# Side-chain swaps in a nanobody against a cyanobacterial protein

The target, a putative restriction endonuclease domain-containing protein from Cyanobacteriota: MPVELTREQEQPTENLPLEEEWTPELPPTDLIFDDGEPLESNRHRIAMNALIEAVTLAYQGREDYFTGGNMFVYYSVEQARNRDFKGPDFFVTLNVDGTKERQGWVVWQEHGRYPDVIVELMSPSTAAVDKGKKKLLYEQTFKTGHYFVYDPFVPESLQGWKLSEKFRYEEITPDERGWLWCDSLGLWLGTWSGTILRETATWLRFYDAAGNLVKLSFELAEEERERADRAESNLKLEQERAEKLAARLKELGIDPDI

The starting binder, a 122-residue nanobody (VHH): QVQLVESGGGLVQAGASLRLSCAASGSISDDDILSVGWYRQAPGKQRELVAAIEVWNGKINYADSVKGRFTISRDRAKNMVYLQMNSLKPEDTAVYYCNFLLFEDFRFYDSWGQGTQVTVSS

This is the structural model for those sequences.
């Protein structure tokens, strides 16, 4: 019976849609293909993509998770009727087929699965909503295990919450580095100052359990280039040393090739 | 596509009961049905929700004006949606429409029946 599936509604009258506003036809649906609004800034776009890439690299070889950003989460008829389509800036859903293509996170097509980890990249205009209405949505409706907020322009703004056994958010205490542990991912969230895509900022980044930065693809490529350059330089130095030794031995009447 | 046919309307006295039925037919995956329900429209008024079932989680929503008097149910095997209307009032007089809300390719589609008249005399 449908009655047993109303667990998130204990007081159905006070939190129900108060407006039974209705028209004979729905508005045009083409807004699903338009992400609706520009990202807050270029820095926000870079920050979101860096988080997605980092999880993908930290979890390389796994296919049992999905990570995305700036994708609508479709979770209720009420939201559909009110055209209240919002998506987290960054999220991860665990224990799903991550190889399935998704244009949005559709809870009723994901067997009732919601994002397990969400990060909202704040701005001055969104901070109150990110810590208010969105936090309540993620706590009470999504029941998202870990929620983090960060303003890419305010390095001190990192804050996070973990969902308790009583389904209430409890603030995560940062460690001495200012980092927040995300046990759902087995990763730390912390800040890192540097340049990504020609933009210098203090970025929100992942660190592994041992505290090592989860490097992005361009950082890994630079490391390999530097390693290759050092190996080539050392080879040249050893070739020059061998040539000098061979010449010295030849002067002494010794065949250096023996 | 889903086609919906309502039945069970009629003229009744205040305090009586009626049961509306909605037969759904057509080629649609149950995974694409987000909501099934009943709406009504009285003359000169906008169409309003009466009762709906959110299919994927079983949540049922009733309009305040019908709570405790109306009961919505679904028989998935028969592709039927029912509205049991008890203790009918003259204010319940309206055309009652069956609705399926579908979600396909990230778009929402309403499918409506042609409606069945319910008239409650005082």

In the starting model, the binder's CDR3 loop laid Phe103, Phe106 and Phe108 across a hydrophobic target surface that included Tyr74, Phe85, Val106 and Trp108. CDR1 and CDR2 met the helical target residues Val77 and Trp108, while binder Asn99, Leu101 and Asp110 gathered around target Arg81. Numbering is sequential along each chain and follows no antibody scheme.

All structures and outcomes here were computed rather than measured, so they are plausible predictions that remain untested. Each candidate was made from, and compared with, the best design up to that point, called the working design.

## 1. Glu54 to Lys and Leu101 to Arg

Swapping binder Glu54 to Lys in CDR2 and Leu101 to Arg in CDR3 was predicted to weaken binding greatly. Glu54 had rested against target Ser76 and Val77, hydrogen-bonding to the Val77 backbone, and Leu101 had leaned on target Arg81. The candidate could not be placed reliably on the target. Repulsion from Arg81 and loss of the hydrogen bond were both plausible causes.

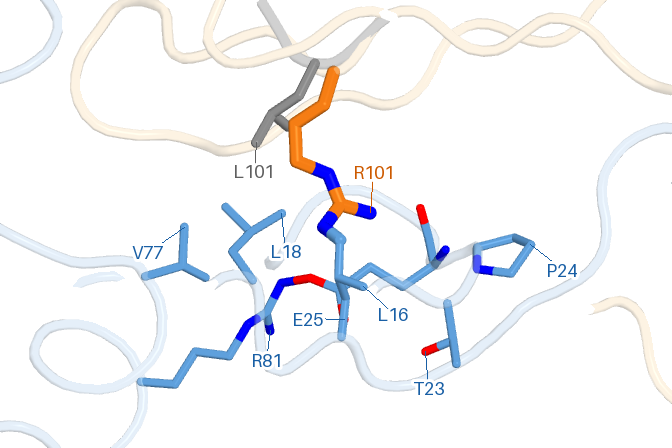
Leu101 to Arg, with the old side chain in gray, the new one in orange, and target residues including Pro24, Val77 and Arg81 in blue. Dashes in these pictures mark polar contacts in a single prediction; only those that persist from model to model count as bonds in the text.

## 2. Val36 to Ile

Changing Val36 to Ile in CDR1 left predicted binding about the same. Neither side chain made steady contact with the target. The binder moved, losing the contact of its Ser35 with target Val77 and the hydrogen bond of its Asn99 to target Arg81, at no evident net cost. The swap was not kept.

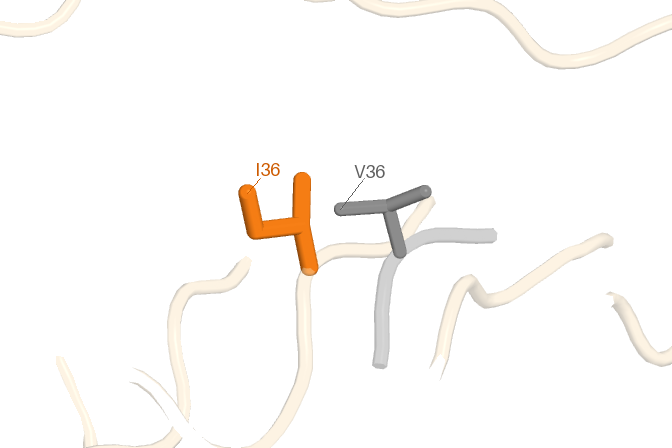
Val36 to Ile, with no target residue close enough to be drawn.

## 3. Phe108 to Asp

The CDR3 swap Phe108 to Asp came out far behind in the prediction. The ring had nestled among target Tyr74, Ala80, Phe85 and Trp108, and without it the model found no dependable binding position. A short, charged side chain probably could neither fill this hydrophobic pocket nor repay the cost of shedding water there.

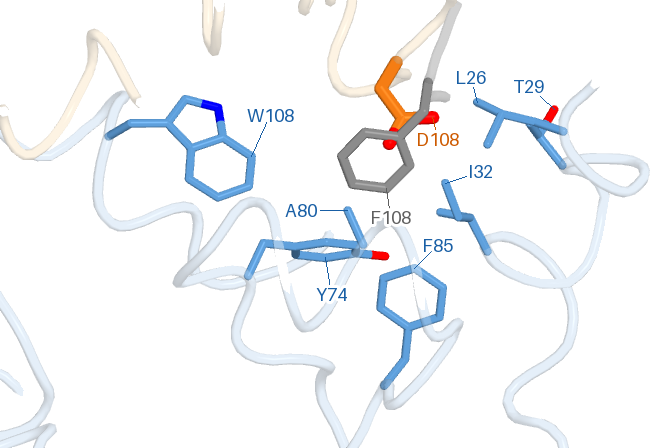
Phe108 to Asp, overlaid on the earlier pose, with target Tyr74, Ala80, Phe85 and Trp108.

## 4. Gly58 to Thr and Phe108 to Tyr

Together, Gly58 to Thr in CDR2 and Phe108 to Tyr in CDR3 were predicted to destabilize the complex severely. Gly58 had made no lasting target contact, and the candidate's placement was uncertain. Tyrosine retained the ring, so the pocket may have rejected even a hydroxyl group. Replacing glycine could also have strained CDR2, and the effects were not separated.

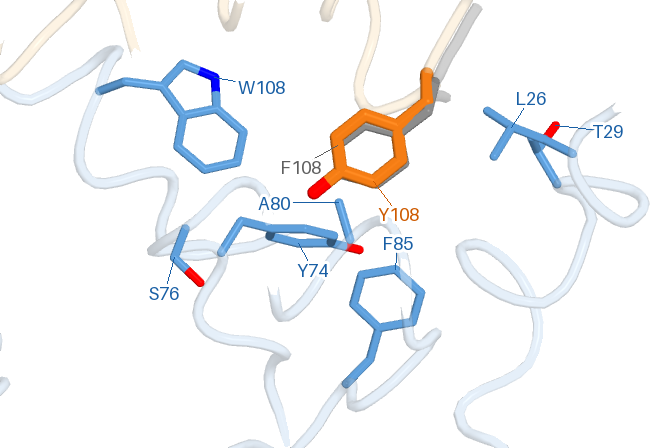
Phe108 to Tyr, overlaid on the earlier pose, with target Tyr74, Ser76, Ala80, Phe85 and Trp108.

## 5. Ser35 to Gly

Replacing Ser35 with Gly in CDR1 was predicted to strengthen binding, and this candidate became the working design. Serine had pressed against target Val77, whereas glycine only grazed it. Removing the side chain may have let the binder settle more comfortably against the helix, consistent with an accompanying shift in its position.

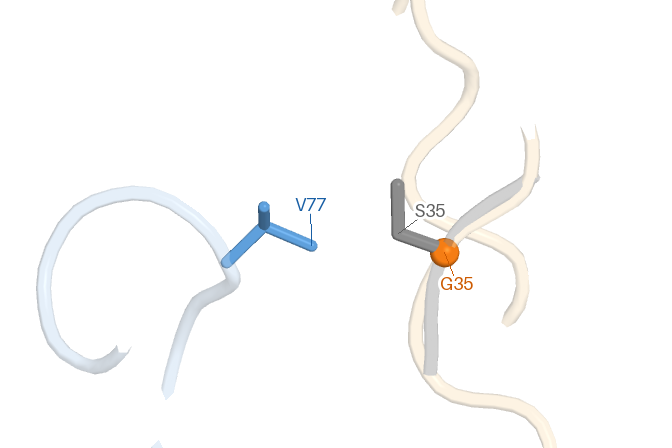
Ser35 to Gly beside target Val77, with the old binder overlaid on the new pose.

## 6. Val36 to Ile and Ser111 to Val

The candidate combining Val36 to Ile in CDR1 with Ser111 to Val in CDR3 came out ahead in the prediction, and both swaps were carried forward with Gly35. Neither position touched the target steadily before or after, but the binder adjusted so that its Leu34 also reached target Ser76. The benefit was probably indirect, perhaps through loop shape. Ile36 alone had been neutral, but that was alongside Ser35, so the gain could not be assigned to Val111.

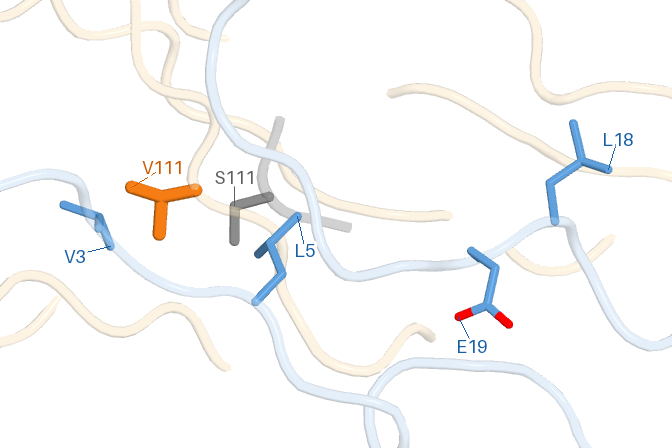
Ser111 to Val, with target Val3, Leu5, Leu18 and Glu19.

## 7. Trp56 to Phe and Arg107 to Glu

Swapping Trp56 to Phe in CDR2 and Arg107 to Glu in CDR3 was expected to hurt. Phenylalanine still met target Val107 and Trp108, but lost contact with Gly112 and, lacking the indole NH, the hydrogen bond to the Tyr75 backbone. Binder position 107 traded target Leu26 for Thr29. Although new contacts formed elsewhere, binder Phe103 and Phe106 both left target Tyr74. Either swap could have been responsible for the setback.

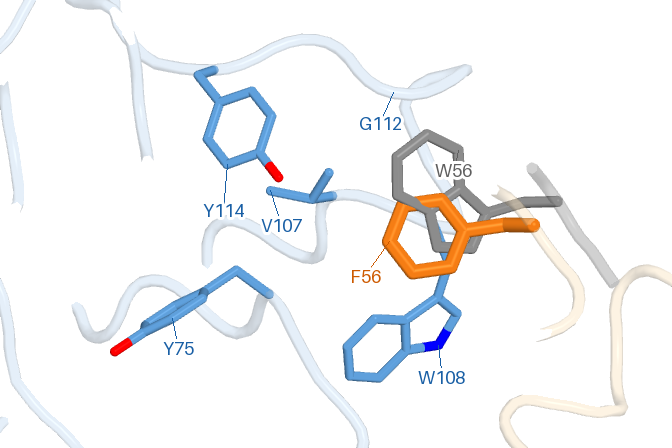
Trp56 to Phe, with target Tyr75, Val107, Trp108, Gly112 and Tyr114.

## 8. Leu101 to Ala and Tyr109 to Asn

The CDR3 pair Leu101 to Ala and Tyr109 to Asn was predicted to weaken binding sharply. Alanine touched target Val77 instead of Arg81, while position 109 had no steady partner in either form. Binder Phe108 slid away from target Tyr74 and Phe85 toward Arg81, and binder Glu54 no longer rested on target Val77. One or both of the larger side chains may have braced CDR3, holding Phe108 in its pocket.

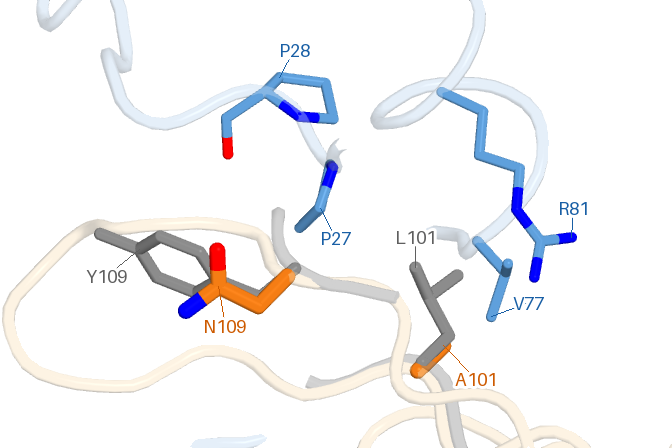
Leu101 to Ala and Tyr109 to Asn, with target Pro27, Pro28, Val77 and Arg81, and the old binder overlaid on the new pose.

## 9. Leu34 to Tyr and Tyr109 to Trp

With Leu34 to Tyr in CDR1 and Tyr109 to Trp in CDR3, the candidate fell far behind in the prediction. Leu34 had fitted against target Ser76, Val77 and Trp108, and after the swaps no convincing arrangement of the complex emerged. Tyrosine may have been too bulky for that space, or tryptophan may have disturbed CDR3.

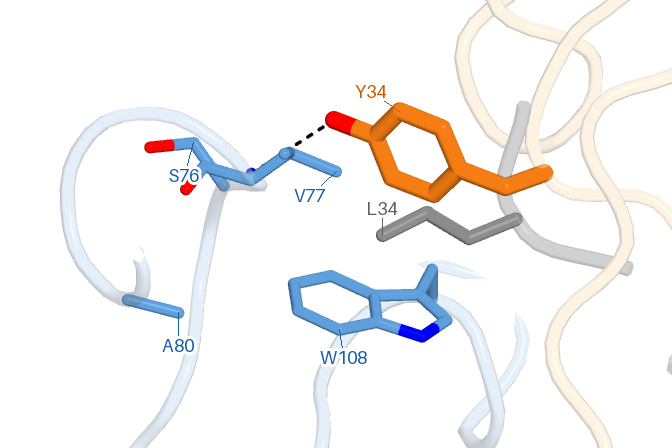
Leu34 to Tyr, with target Ser76, Val77, Ala80 and Trp108.

## 10. Asp31 to Gly and Leu34 to Val

The CDR1 swaps Asp31 to Gly and Leu34 to Val were predicted to destabilize the complex. Asp31 had only brushed target Trp108 and Gln109, and glycine made no steady contact. Valine kept target Trp108 but not Ser76 or Val77, and binder Leu101 parted from target Arg81. Together with the tyrosine result, this suggested that leucine's size suited position 34, although neither candidate changed it alone.

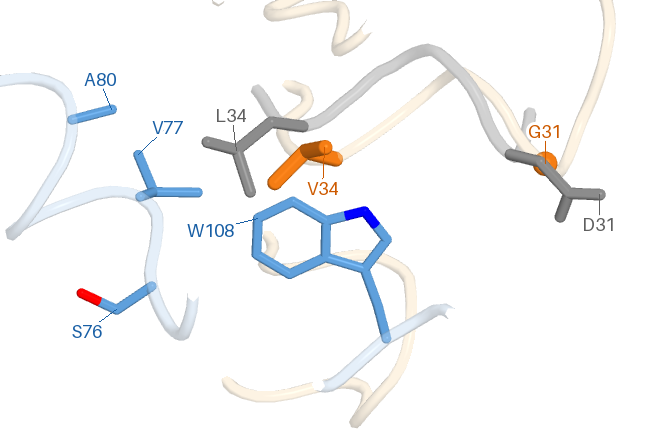
Leu34 to Val and Asp31 to Gly, with target Ser76, Val77, Ala80 and Trp108.

## 11. Phe106 to Thr and Phe108 to Val

Changing Phe106 to Thr and Phe108 to Val in CDR3 was expected to hurt badly. Phe106 had covered target Tyr74, Gln103, Gly104 and Val106, next to the pocket filled by binder Phe108. The smaller residues moved elsewhere: Thr106 lay against target Phe33 and Val108 against target Leu31, forming backbone hydrogen bonds with Leu31 and Thr29, respectively. These bonds apparently could not replace the burial of the aromatic rings.

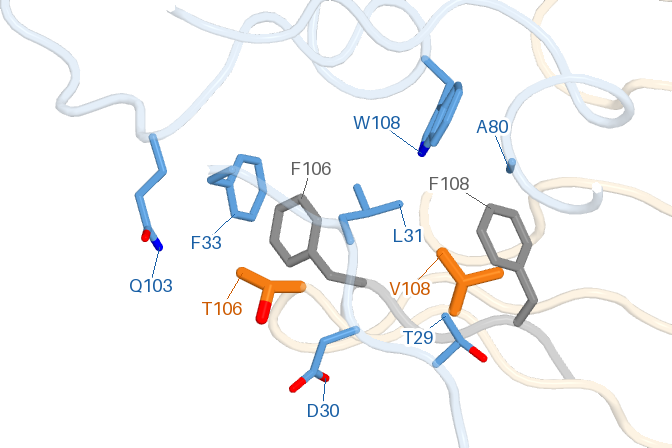
Phe108 to Val and Phe106 to Thr, with target residues including Thr29, Leu31, Phe33 and Trp108.

## 12. Phe103 to Tyr

On its own, Phe103 to Tyr in CDR3 was predicted to weaken binding. The ring stayed against target Val106 and Trp108 but lost Tyr74, and binder Phe106 came away from target Tyr74, Gly104 and Val106. Accommodating the added hydroxyl probably displaced the loop, spreading the cost to a neighboring ring.

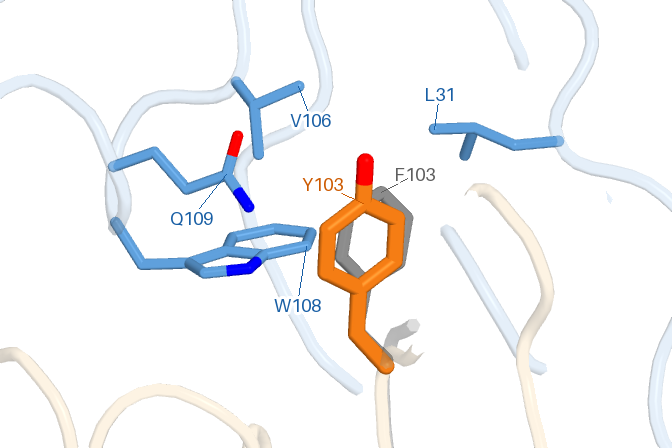
Phe103 to Tyr, with target Leu31, Val106, Trp108 and Gln109, and the old binder overlaid on the new pose.

## 13. Phe103 to Pro

The prediction put the CDR3 swap Phe103 to Pro far behind the working design. The phenyl ring had spanned target Tyr74, Val106 and Trp108, and with proline the binder had no well-defined position. Proline removed that broad surface and restricted the backbone, either of which could have undone the loop's fit.

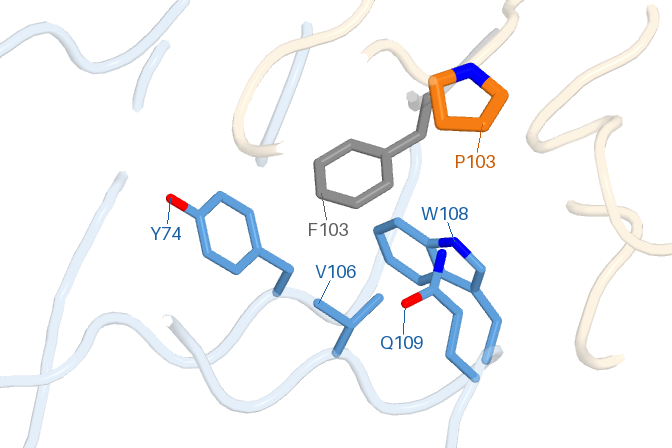
Phe103 to Pro, overlaid on the earlier pose, with target Tyr74, Val106, Trp108 and Gln109.

## 14. Gly35 to Met

Swapping Gly35 to Met in CDR1 was predicted to destabilize the complex greatly. Glycine had just reached target Val77, whereas with methionine the binder adopted a different pose in which the new side chain had no steady target contact. Glycine thus outperformed both serine and methionine, suggesting there was little room at this position.

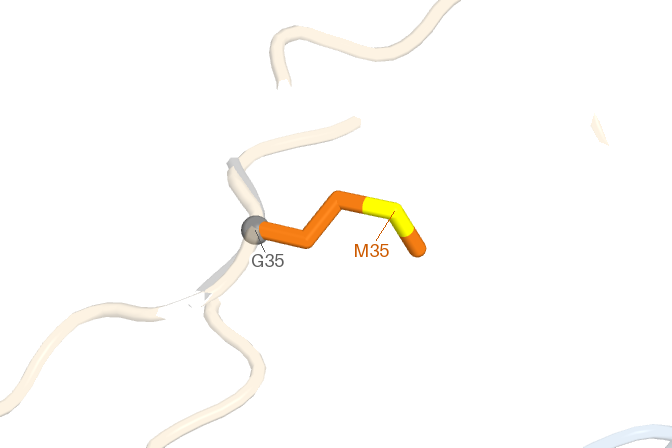
Gly35 to Met, with the old binder overlaid on the new pose and no target residue close enough to be drawn.

## The resulting design

Candidate 6 was the best overall, carrying Ser35 to Gly, Val36 to Ile and Ser111 to Val: QVQLVESGGGLVQAGASLRLSCAASGSISDDDILGIGWYRQAPGKQRELVAAIEVWNGKINYADSVKGRFTISRDRAKNMVYLQMNSLKPEDTAVYYCNFLLFEDFRFYDVWGQGTQVTVSS

It came out far ahead of the start in the prediction, with a confidently modelled interface. It retained the CDR3 aromatic cluster and showed polar contacts absent from the starting model. Binder Tyr39 hydrogen-bonded to target Arg81, binder Trp56 hydrogen-bonded to the backbone of target Tyr75, and binder Arg47 formed a salt bridge with target Glu20.

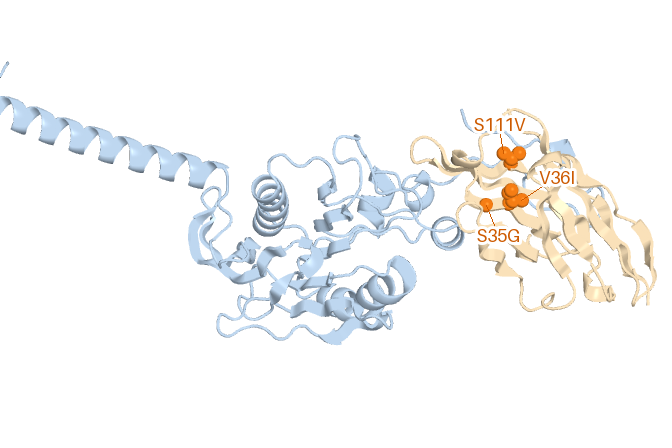
The whole final complex, with the target in pale blue, the binder in pale orange, and side chains that differ from the start as orange spheres.

## What this target wants from a binder

The predictions favored phenylalanine at binder positions 103, 106 and 108, covering the hydrophobic surface around target Tyr74 and Trp108. Single swaps supported this at 103 and 108. Support for binder Phe106, Leu34, Glu54, Trp56 and Leu101 came from paired swaps and was less certain. It pointed to leucine-sized side chains at 34 and 101, and to side chains at 54 and 56 that can hydrogen-bond to the target backbone. Binder Tyr39, Asn99 and Asp110 supplied polar partners for target Arg81 but were never varied.

The predicted gains came from leaving those contact residues intact, making room with glycine at 35, and pairing isoleucine at 36 with valine at 111 outside the direct contacts. The predictions argued against bulk at 35, against smaller or more polar replacements for the CDR3 phenylalanines, even tyrosine, and tentatively against positive charge near target Arg81.